Side-chain swaps in a minibinder against YkgD

Our target is the transcriptional regulator YkgD from Enterobacteriaceae, or possibly one domain of it: MEYNWLREAIPFLQQESRSAMPGVDALCSQICATFFTLAVREWIAQVNTEKNILSLLLHPRLGAVIQQMLEMPGHAWTVESLASIAHMSRASFAQLFRDVSGTTPLAVLTKLRLQIAAQMFSREMLPVVVIAESVGYASESSFHKAFVREFGCTPGEYRERVRQLAP

Our starting design is a minibinder of 87 residues: MEEFKRNFAKDFYYYYRLMKVAANIQLETANPETRKDLEEFKREISRLDDEFRRLEANPSSREEYIEVGEKMLKAVIRLIEKQKERR

Modelled complex:
């Protein structure tokens, strides 16, 4: 809908990014953060469904929960500990989370852990077991099964594929 | 400059990871045309992640970081426009 502001704002930001003026880092950081937020808002509006995991990030109480999952994917999160971040009872938190996102907190956590692991395979030369542990899996076996379910291939196959595509 | 790069990287990784998950969830119920659009989007932002990794590993300007952000925004807008056209 409102993409005209983008055509005008980007040249301004690019010009500002080359400036030596005081405050340039703060200004560019704030404008970039605004662009990411607006992109999420546009995606949410386009889906035209009331339930979307991107809405979690913009939610006044659930945003902190998602941020913690992203910052500490390896932490042993439970529904109770996540509810505490939101300052809610377990039952109220589970209900709100489903109402906003259409899914459960632990389902989102699993998908985030696997996506973070997938990103690490393209960036890191660490053993699969080390990556699995870093994102919160106690065993490579359980990680392997979850990864296959999510990506349709094994972690080893995924890593081989991304290395062949990387120049 | 270091504060800008740190703030940008935090935002980029938050949005990249969530957008990937959101796309994967939408794929669970996507028709063939929507599936094609979502898979293309996922490949596009994966290439941006590779580009961003290279920026982080090398001396890079504020402008180069902003260009990655711009490309991600354009990828989202392109996906949205394709979804509107199919309605």
């Amino acid at each position: 809908m409102e993409y005209n502001w983008l055509r005008e704002a980007i040249p301004f930001l690019q010009q500002e990014s080359r400036s030596a003026m005081p405050g340039v880092d703060a200004l560019c950081s704030q404008i970039c953060a605004t662009f990411f937020t607006l992109a999420v808002r546009e995606w949410i509006a386009q889906v035209n469904t009331e339930k979307n995991i991107l809405s979690l990030l913009l939610h006044p109480r659930l945003g902190a929960v998602i941020q913690q999952m992203l910052e500490m994917p390896g932490h042993a999160w439970t529904v109770e500990s996540l509810a505490s971040i939101a300052h809610m009872s377990r039952a109220s938190f589970a209900q709100l989370f489903r109402d906003v996102s259409g899914t459960t907190p632990l389902a989102v956590l699993t998908k985030l852990r696997l996506q973070i692991a997938a990103q690490m395979f393209s960036r890191e030369m660490l053993p699969v077991v080390v990556i699995a542990e870093s994102v919160g899996y106690a065993s490579e076996s359980s990680f392997h099964k979850a990864f296959v379910r999510e990506f349709g291939c094994t972690p080893g196959e995924y890593r081989e594929r991304v290395r062949q595509l990387a120049p | 400059m270091e504060e800008f790069k740190r703030n940008f990287a935090k935002d980029f990784y938050y949005y990249y990871r969530l957008m990937k998950v959101a796309a994967n969830i939408q794929l669970e119920t996507a028709n063939p045309e929507t599936r094609k659009d979502l898979e293309e989007f996922k490949r596009e932002i994966s290439r941006l992640d590779d580009e961003f990794r290279r920026l982080e590993a090398n001396p890079s300007s504020r402008e180069e970081y902003i260009e990655v952000g711009e490309k991600m925004l354009k990828a989202v807008i392109r996906l949205i426009e394709k979804q509107k056209e199919r309605r």

The site is mostly helical, and the binder meets it with three helices of its own. Helix 1 runs from target D25 and C28, past F36, to L70, Q115 and Q119. Helix 2 brings acidic side chains up to target R123. Helix 3 stretches from target R18 and Q14 to Y3 and Q46, and all three helices touch target W43.

Everything said here about structure and binding comes from computed predictions, not from measurements. Each variant is built on the running best and compared with it, beginning with the starting design.

1. The L79->M variant: no predicted gain, no predicted loss. This leucine, in binder helix 3, rests against target W43, and methionine does the same. A few contacts shift on helix 1, with no net effect. Either hydrophobic side chain appears to serve beside the tryptophan ring, and we stay with L79.

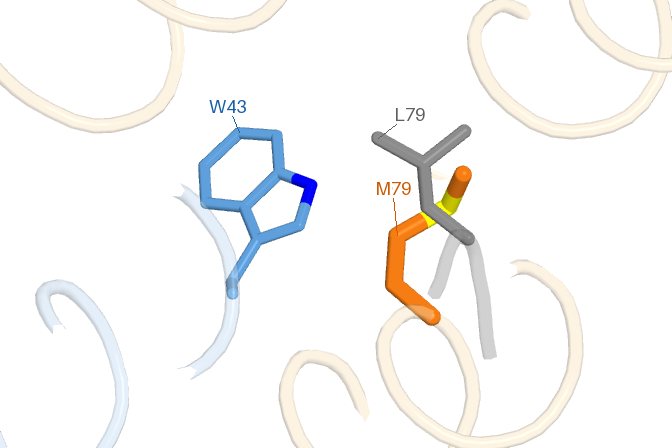
The L79->M swap beside target W43, with the old side chain in gray, the new one in orange and the target in blue. The close-ups each come from a single predicted structure, whose polar contacts are dashed; the description keeps to bonds found in a majority of the models.

2. Next we evaluate I77->K, and the result is predicted to be a tighter binder than the running best. The isoleucine in helix 3 lies against target Y3, whereas the lysine only grazes target M1 and E42. Elsewhere, binder K10 picks up target Q67, and binder Y14 trades its hydrogen bond with target E71 for one with the backbone of target L57. A positive charge may be welcome near the acidic E42, although no salt bridge appears. We carry K77 forward.

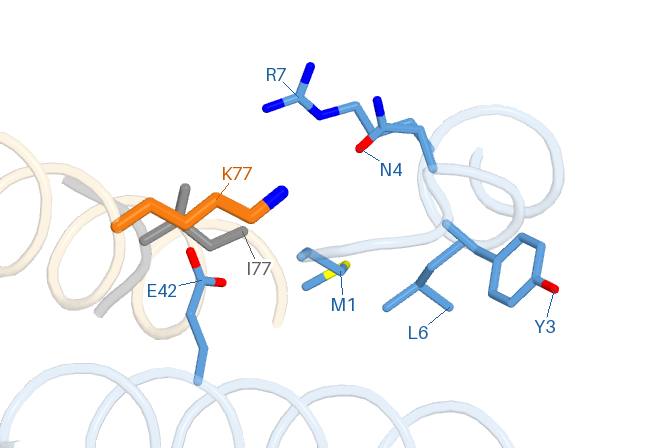
The I77->K swap, with target M1, Y3, L6, R7 and E42.

3. Our comment on K77->E: it seems to hurt predicted binding. Where the lysine grazes target M1 and E42, the glutamate brushes target Y3 and L6. The contacts just acquired by binder K10 and Y14 also disappear. Neither side chain makes a firm contact, so the difference may be electrostatic, with an acid less comfortable near target E42. K77 stays.

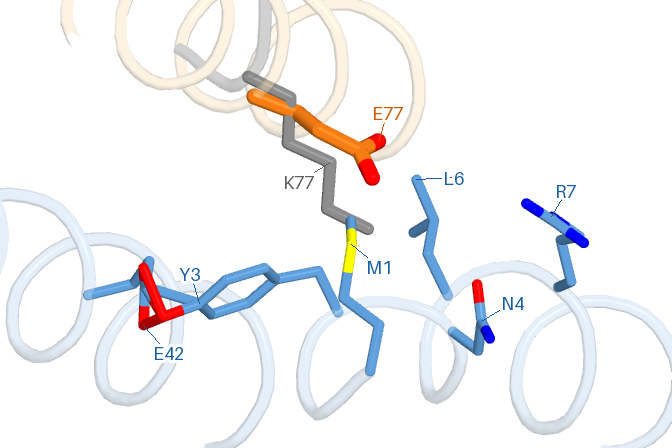
The K77->E swap, with target M1, Y3, L6, R7 and E42.

4. The D11->G variant's affinity is estimated to be lower than that of the running best. The aspartate in helix 1 leans on target F36, which glycine, having no side chain, can hardly reach. Glycine also makes the backbone more flexible and tends to destabilize a helix. Either effect could account for the loss, and we keep D11.

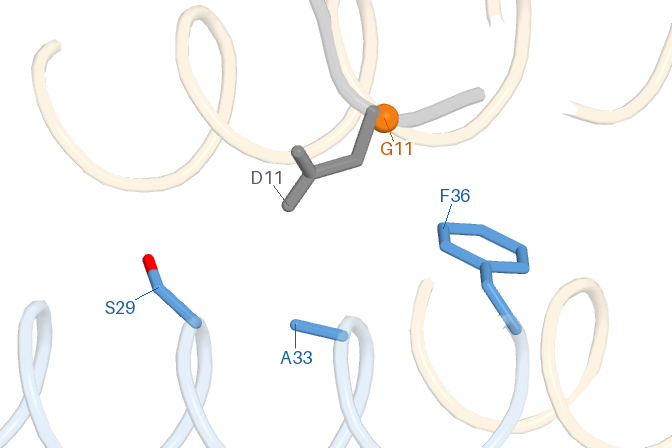
The D11->G swap, with target S29, A33 and F36.

5. When F4->V is introduced, the modelled complex is weaker. Near the start of helix 1, the phenylalanine ring spreads across target D25, C28, S29 and C32, while valine reaches only D25. Both side chains are hydrophobic, so the likely issue is size and shape: a short, branched group cannot span successive turns of the target helix. F4 remains.

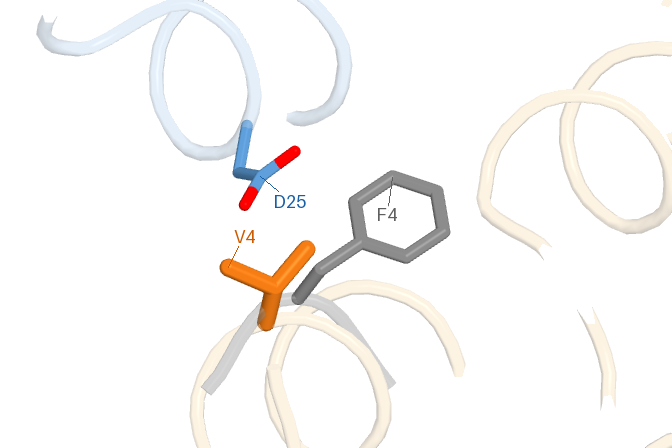
The F4->V swap beside target D25, with the old binder laid onto the new pose.

6. All told, the K84->R variant is predicted to bind no differently. At the far end of helix 3, lysine lies alongside target Q46, and arginine forms a hydrogen bond with that same residue. The charge is preserved, and the new bond may do little more than replace one with water. We keep K84.

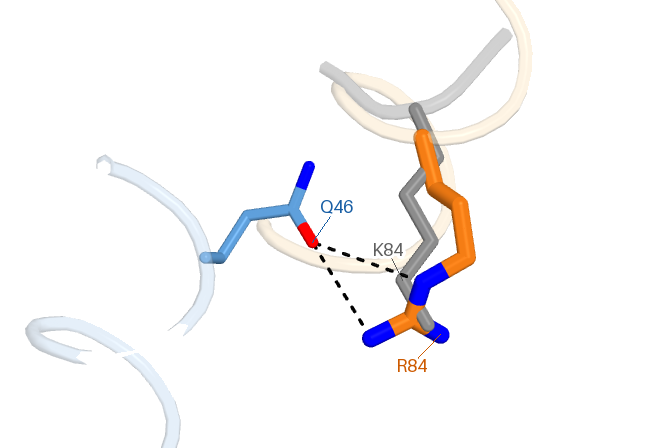
The K84->R swap beside target Q46.

7. The F52->W variant is one to drop, as it is expected to bind worse. Both rings, at this helix 2 position, make only glancing contact with target R123, so the local contacts do not explain the result. Farther away, binder F4 loses target C32 and binder N7 loses its hydrogen bond to target S29, though other contacts form. F52 stays.

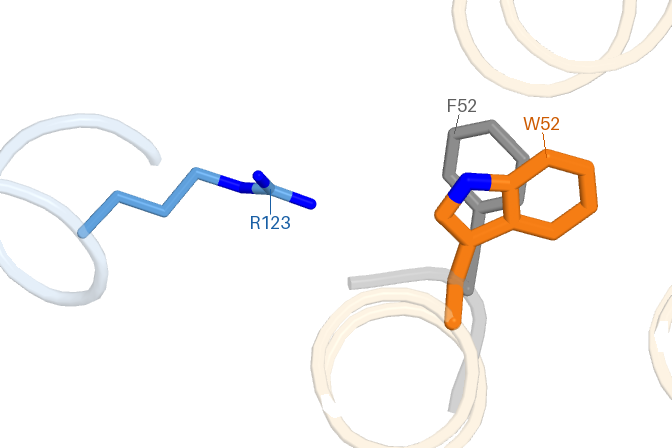
The F52->W swap beside target R123.

8. Now we evaluate K20->W, and the result is a tighter predicted binder than the running best. The lysine in helix 1 sits against target Q115, while the tryptophan settles onto target A118 and Q119. Along the same helix, binder R17 gains a hydrogen bond to the backbone of target L70 and binder L18 reaches target V40, although binder F4 and N7 give up some contact. A broad ring plausibly covers the small alanine and its neighbouring glutamine better than a flexible, charged chain can. W20 joins K77 in the running best.

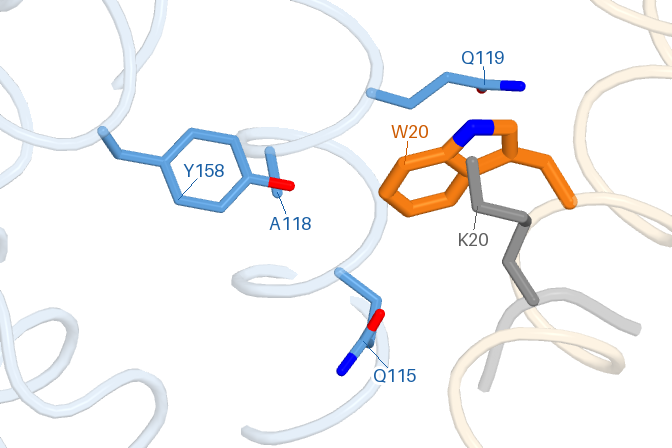
The K20->W swap, with target Q115, A118, Q119 and Y158.

9. Our comment on K74->R: it seems not to matter for predicted binding. This helix 3 lysine only skims target L6, and the arginine finds no consistent partner on the target. Exchanging one positive side chain for another at the fringe of the interface probably changes too little to register. We keep K74.

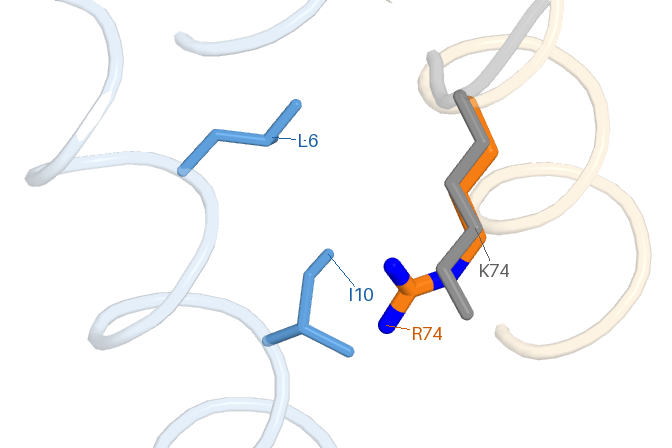
The K74->R swap, with target L6 and I10.

10. For V21->L, the estimated affinity is below that of the running best. The valine in helix 1 touches target Q115, and leucine keeps that contact while extending to target L112. However, binder L18 loses target L70, and binder L73 loses target W5. One reading is that the longer side chain makes room for itself by nudging other parts of the binder out of place. V21 remains.

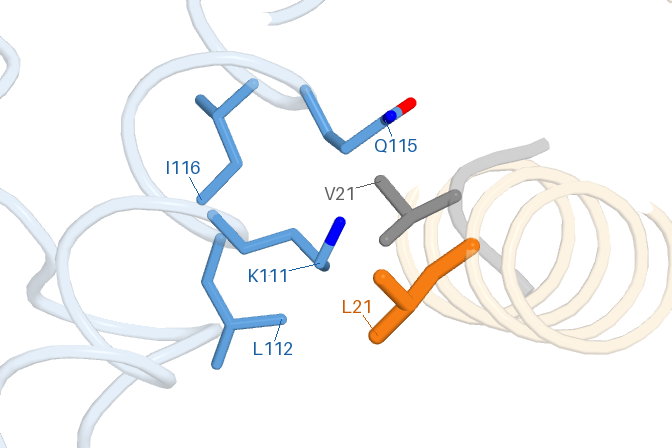
The V21->L swap, with target K111, L112, Q115 and I116.

11. When D49->A is introduced, the computed strength of the complex is about the same. The aspartate in helix 2 forms a salt bridge with target R123, which alanine scarcely reaches. But the binder's next residue, D50, now forms a salt bridge with that arginine, and this presumably makes up for the loss. With nothing gained, we keep D49.

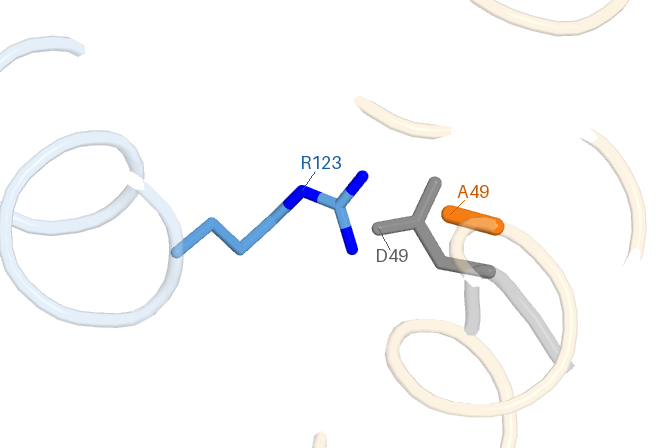
The D49->A swap beside target R123.

12. All told, the E70->V + K77->I variant is predicted to bind more strongly. Both swaps are in helix 3. Binder E70 touches target I10 and hydrogen-bonds to target Q14; valine nestles against both, and binder E67 takes over the bond to Q14. At position 77, a lysine that by now just skirts target Y3, L6 and E42 returns to isoleucine, which rests on target R7. Binder E81 also gains a salt bridge to R7. Valine may suit the hydrophobic I10 better than a charged group does, but neither swap can take the credit alone. In particular, lysine fares better than isoleucine in variant 2, so we cannot conclude that the return helps. Both swaps go forward.

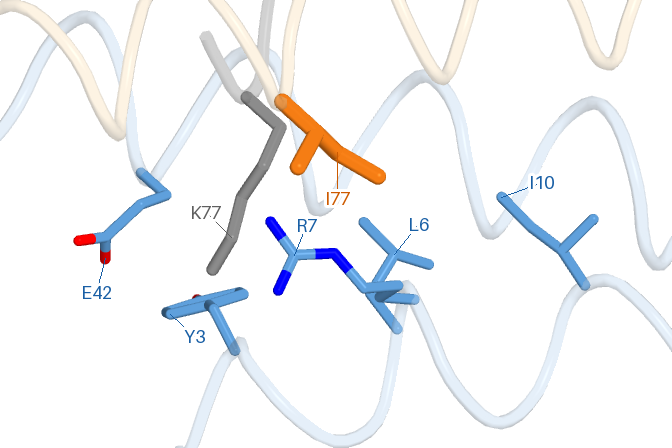
The K77->I swap, with target Y3, L6, R7, I10 and E42.

13. The V76->F variant is one to drop, with weaker binding predicted. The valine in helix 3 fits against target A39 and W43, and phenylalanine adds target V40. Meanwhile, binder M19 loses both V40 and W43, and binder Y15 shifts its packing from target T37 to V40. The large ring seems to compete for a surface that helix 1 already covers. We keep V76.

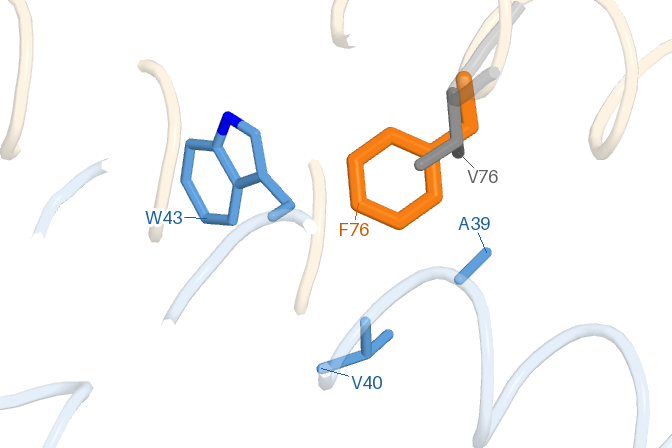
The V76->F swap, with target A39, V40 and W43.

14. Here we evaluate I25->W, and the result is modelled to bind about as tightly as the running best. The isoleucine, late in helix 1, touches target L54. Tryptophan keeps that contact, extends to target I53, L57, I66, V108, K111 and L112, and hydrogen-bonds to target Q115. Yet binder W20 loses target A118, and binder V21 loses target Q115. Those losses may offset the gains, so a wider footprint for one residue need not improve the whole design. I25 stays.

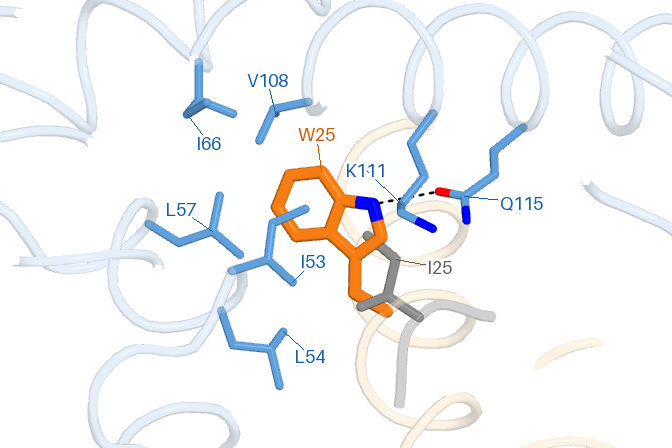
The I25->W swap, with target I53, L54, L57, I66, V108, K111 and Q115.

15. Our comment on N24->M + E67->D: the pair seems to hurt predicted binding. In helix 1, the asparagine hydrogen-bonds to target Q115, and methionine keeps the contact without the bond. In helix 3, the glutamate hydrogen-bonds to target Q14, which the shorter aspartate hardly reaches. Each swap removes a bond to a glutamine, so either or both could be responsible. We keep N24 and E67.

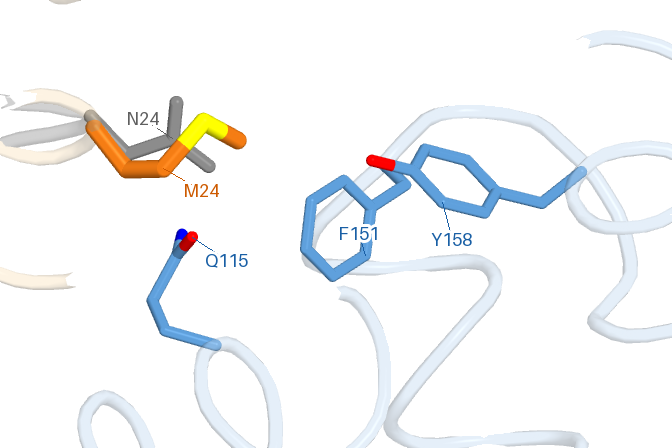
The N24->M swap, with target Q115, F151 and Y158.

The best design overall is variant 12: MEEFKRNFAKDFYYYYRLMWVAANIQLETANPETRKDLEEFKREISRLDDEFRRLEANPSSREEYIEVGVKMLKAVIRLIEKQKERR

Because position 77 has returned to isoleucine, this design differs from the start only by K20->W + E70->V. It ranks far above the start in predicted binding, and its interface is modelled with confidence.

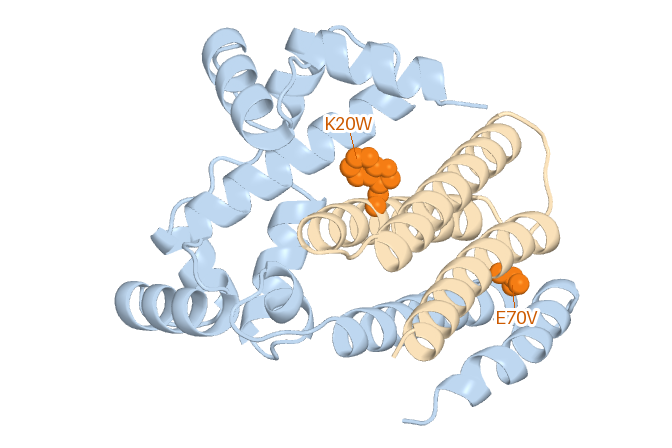
The whole final complex, with the target in pale blue, the binder in pale orange and the side chains that differ from the start as orange spheres.

So what does this target want from a binder? On helix 1, the predictions favor large aromatic side chains at two places: phenylalanine at position 4, over target D25 and S29, and tryptophan at position 20, over target A118 and Q119. Between them, binder Y14, Y15, R17, L18 and M19 cover the surface around target F36, V40, W43 and L70, though no variant tests them.

On helix 3, the predictions favor modest hydrophobic side chains beside target W43, with valine at binder position 76 and either leucine or methionine at 79. They also favor binder V70 and I77, as a pair, against target I10 and R7. Among polar contacts, the favored design has binder N24 and E67 hydrogen-bonded to target Q115 and Q14, and an acid on helix 2 facing target R123, a role that either D49 or D50 appears able to fill.

The predictions disfavor glycine at binder position 11, a small side chain such as valine at 4, glutamate in place of lysine at 77, and giving up the hydrogen bonds at 24 and 67 together. They also disfavor extra bulk at 21, 52 and 76, and are indifferent to it at 25. A larger side chain is best judged by what its neighbours lose as well as by what it gains.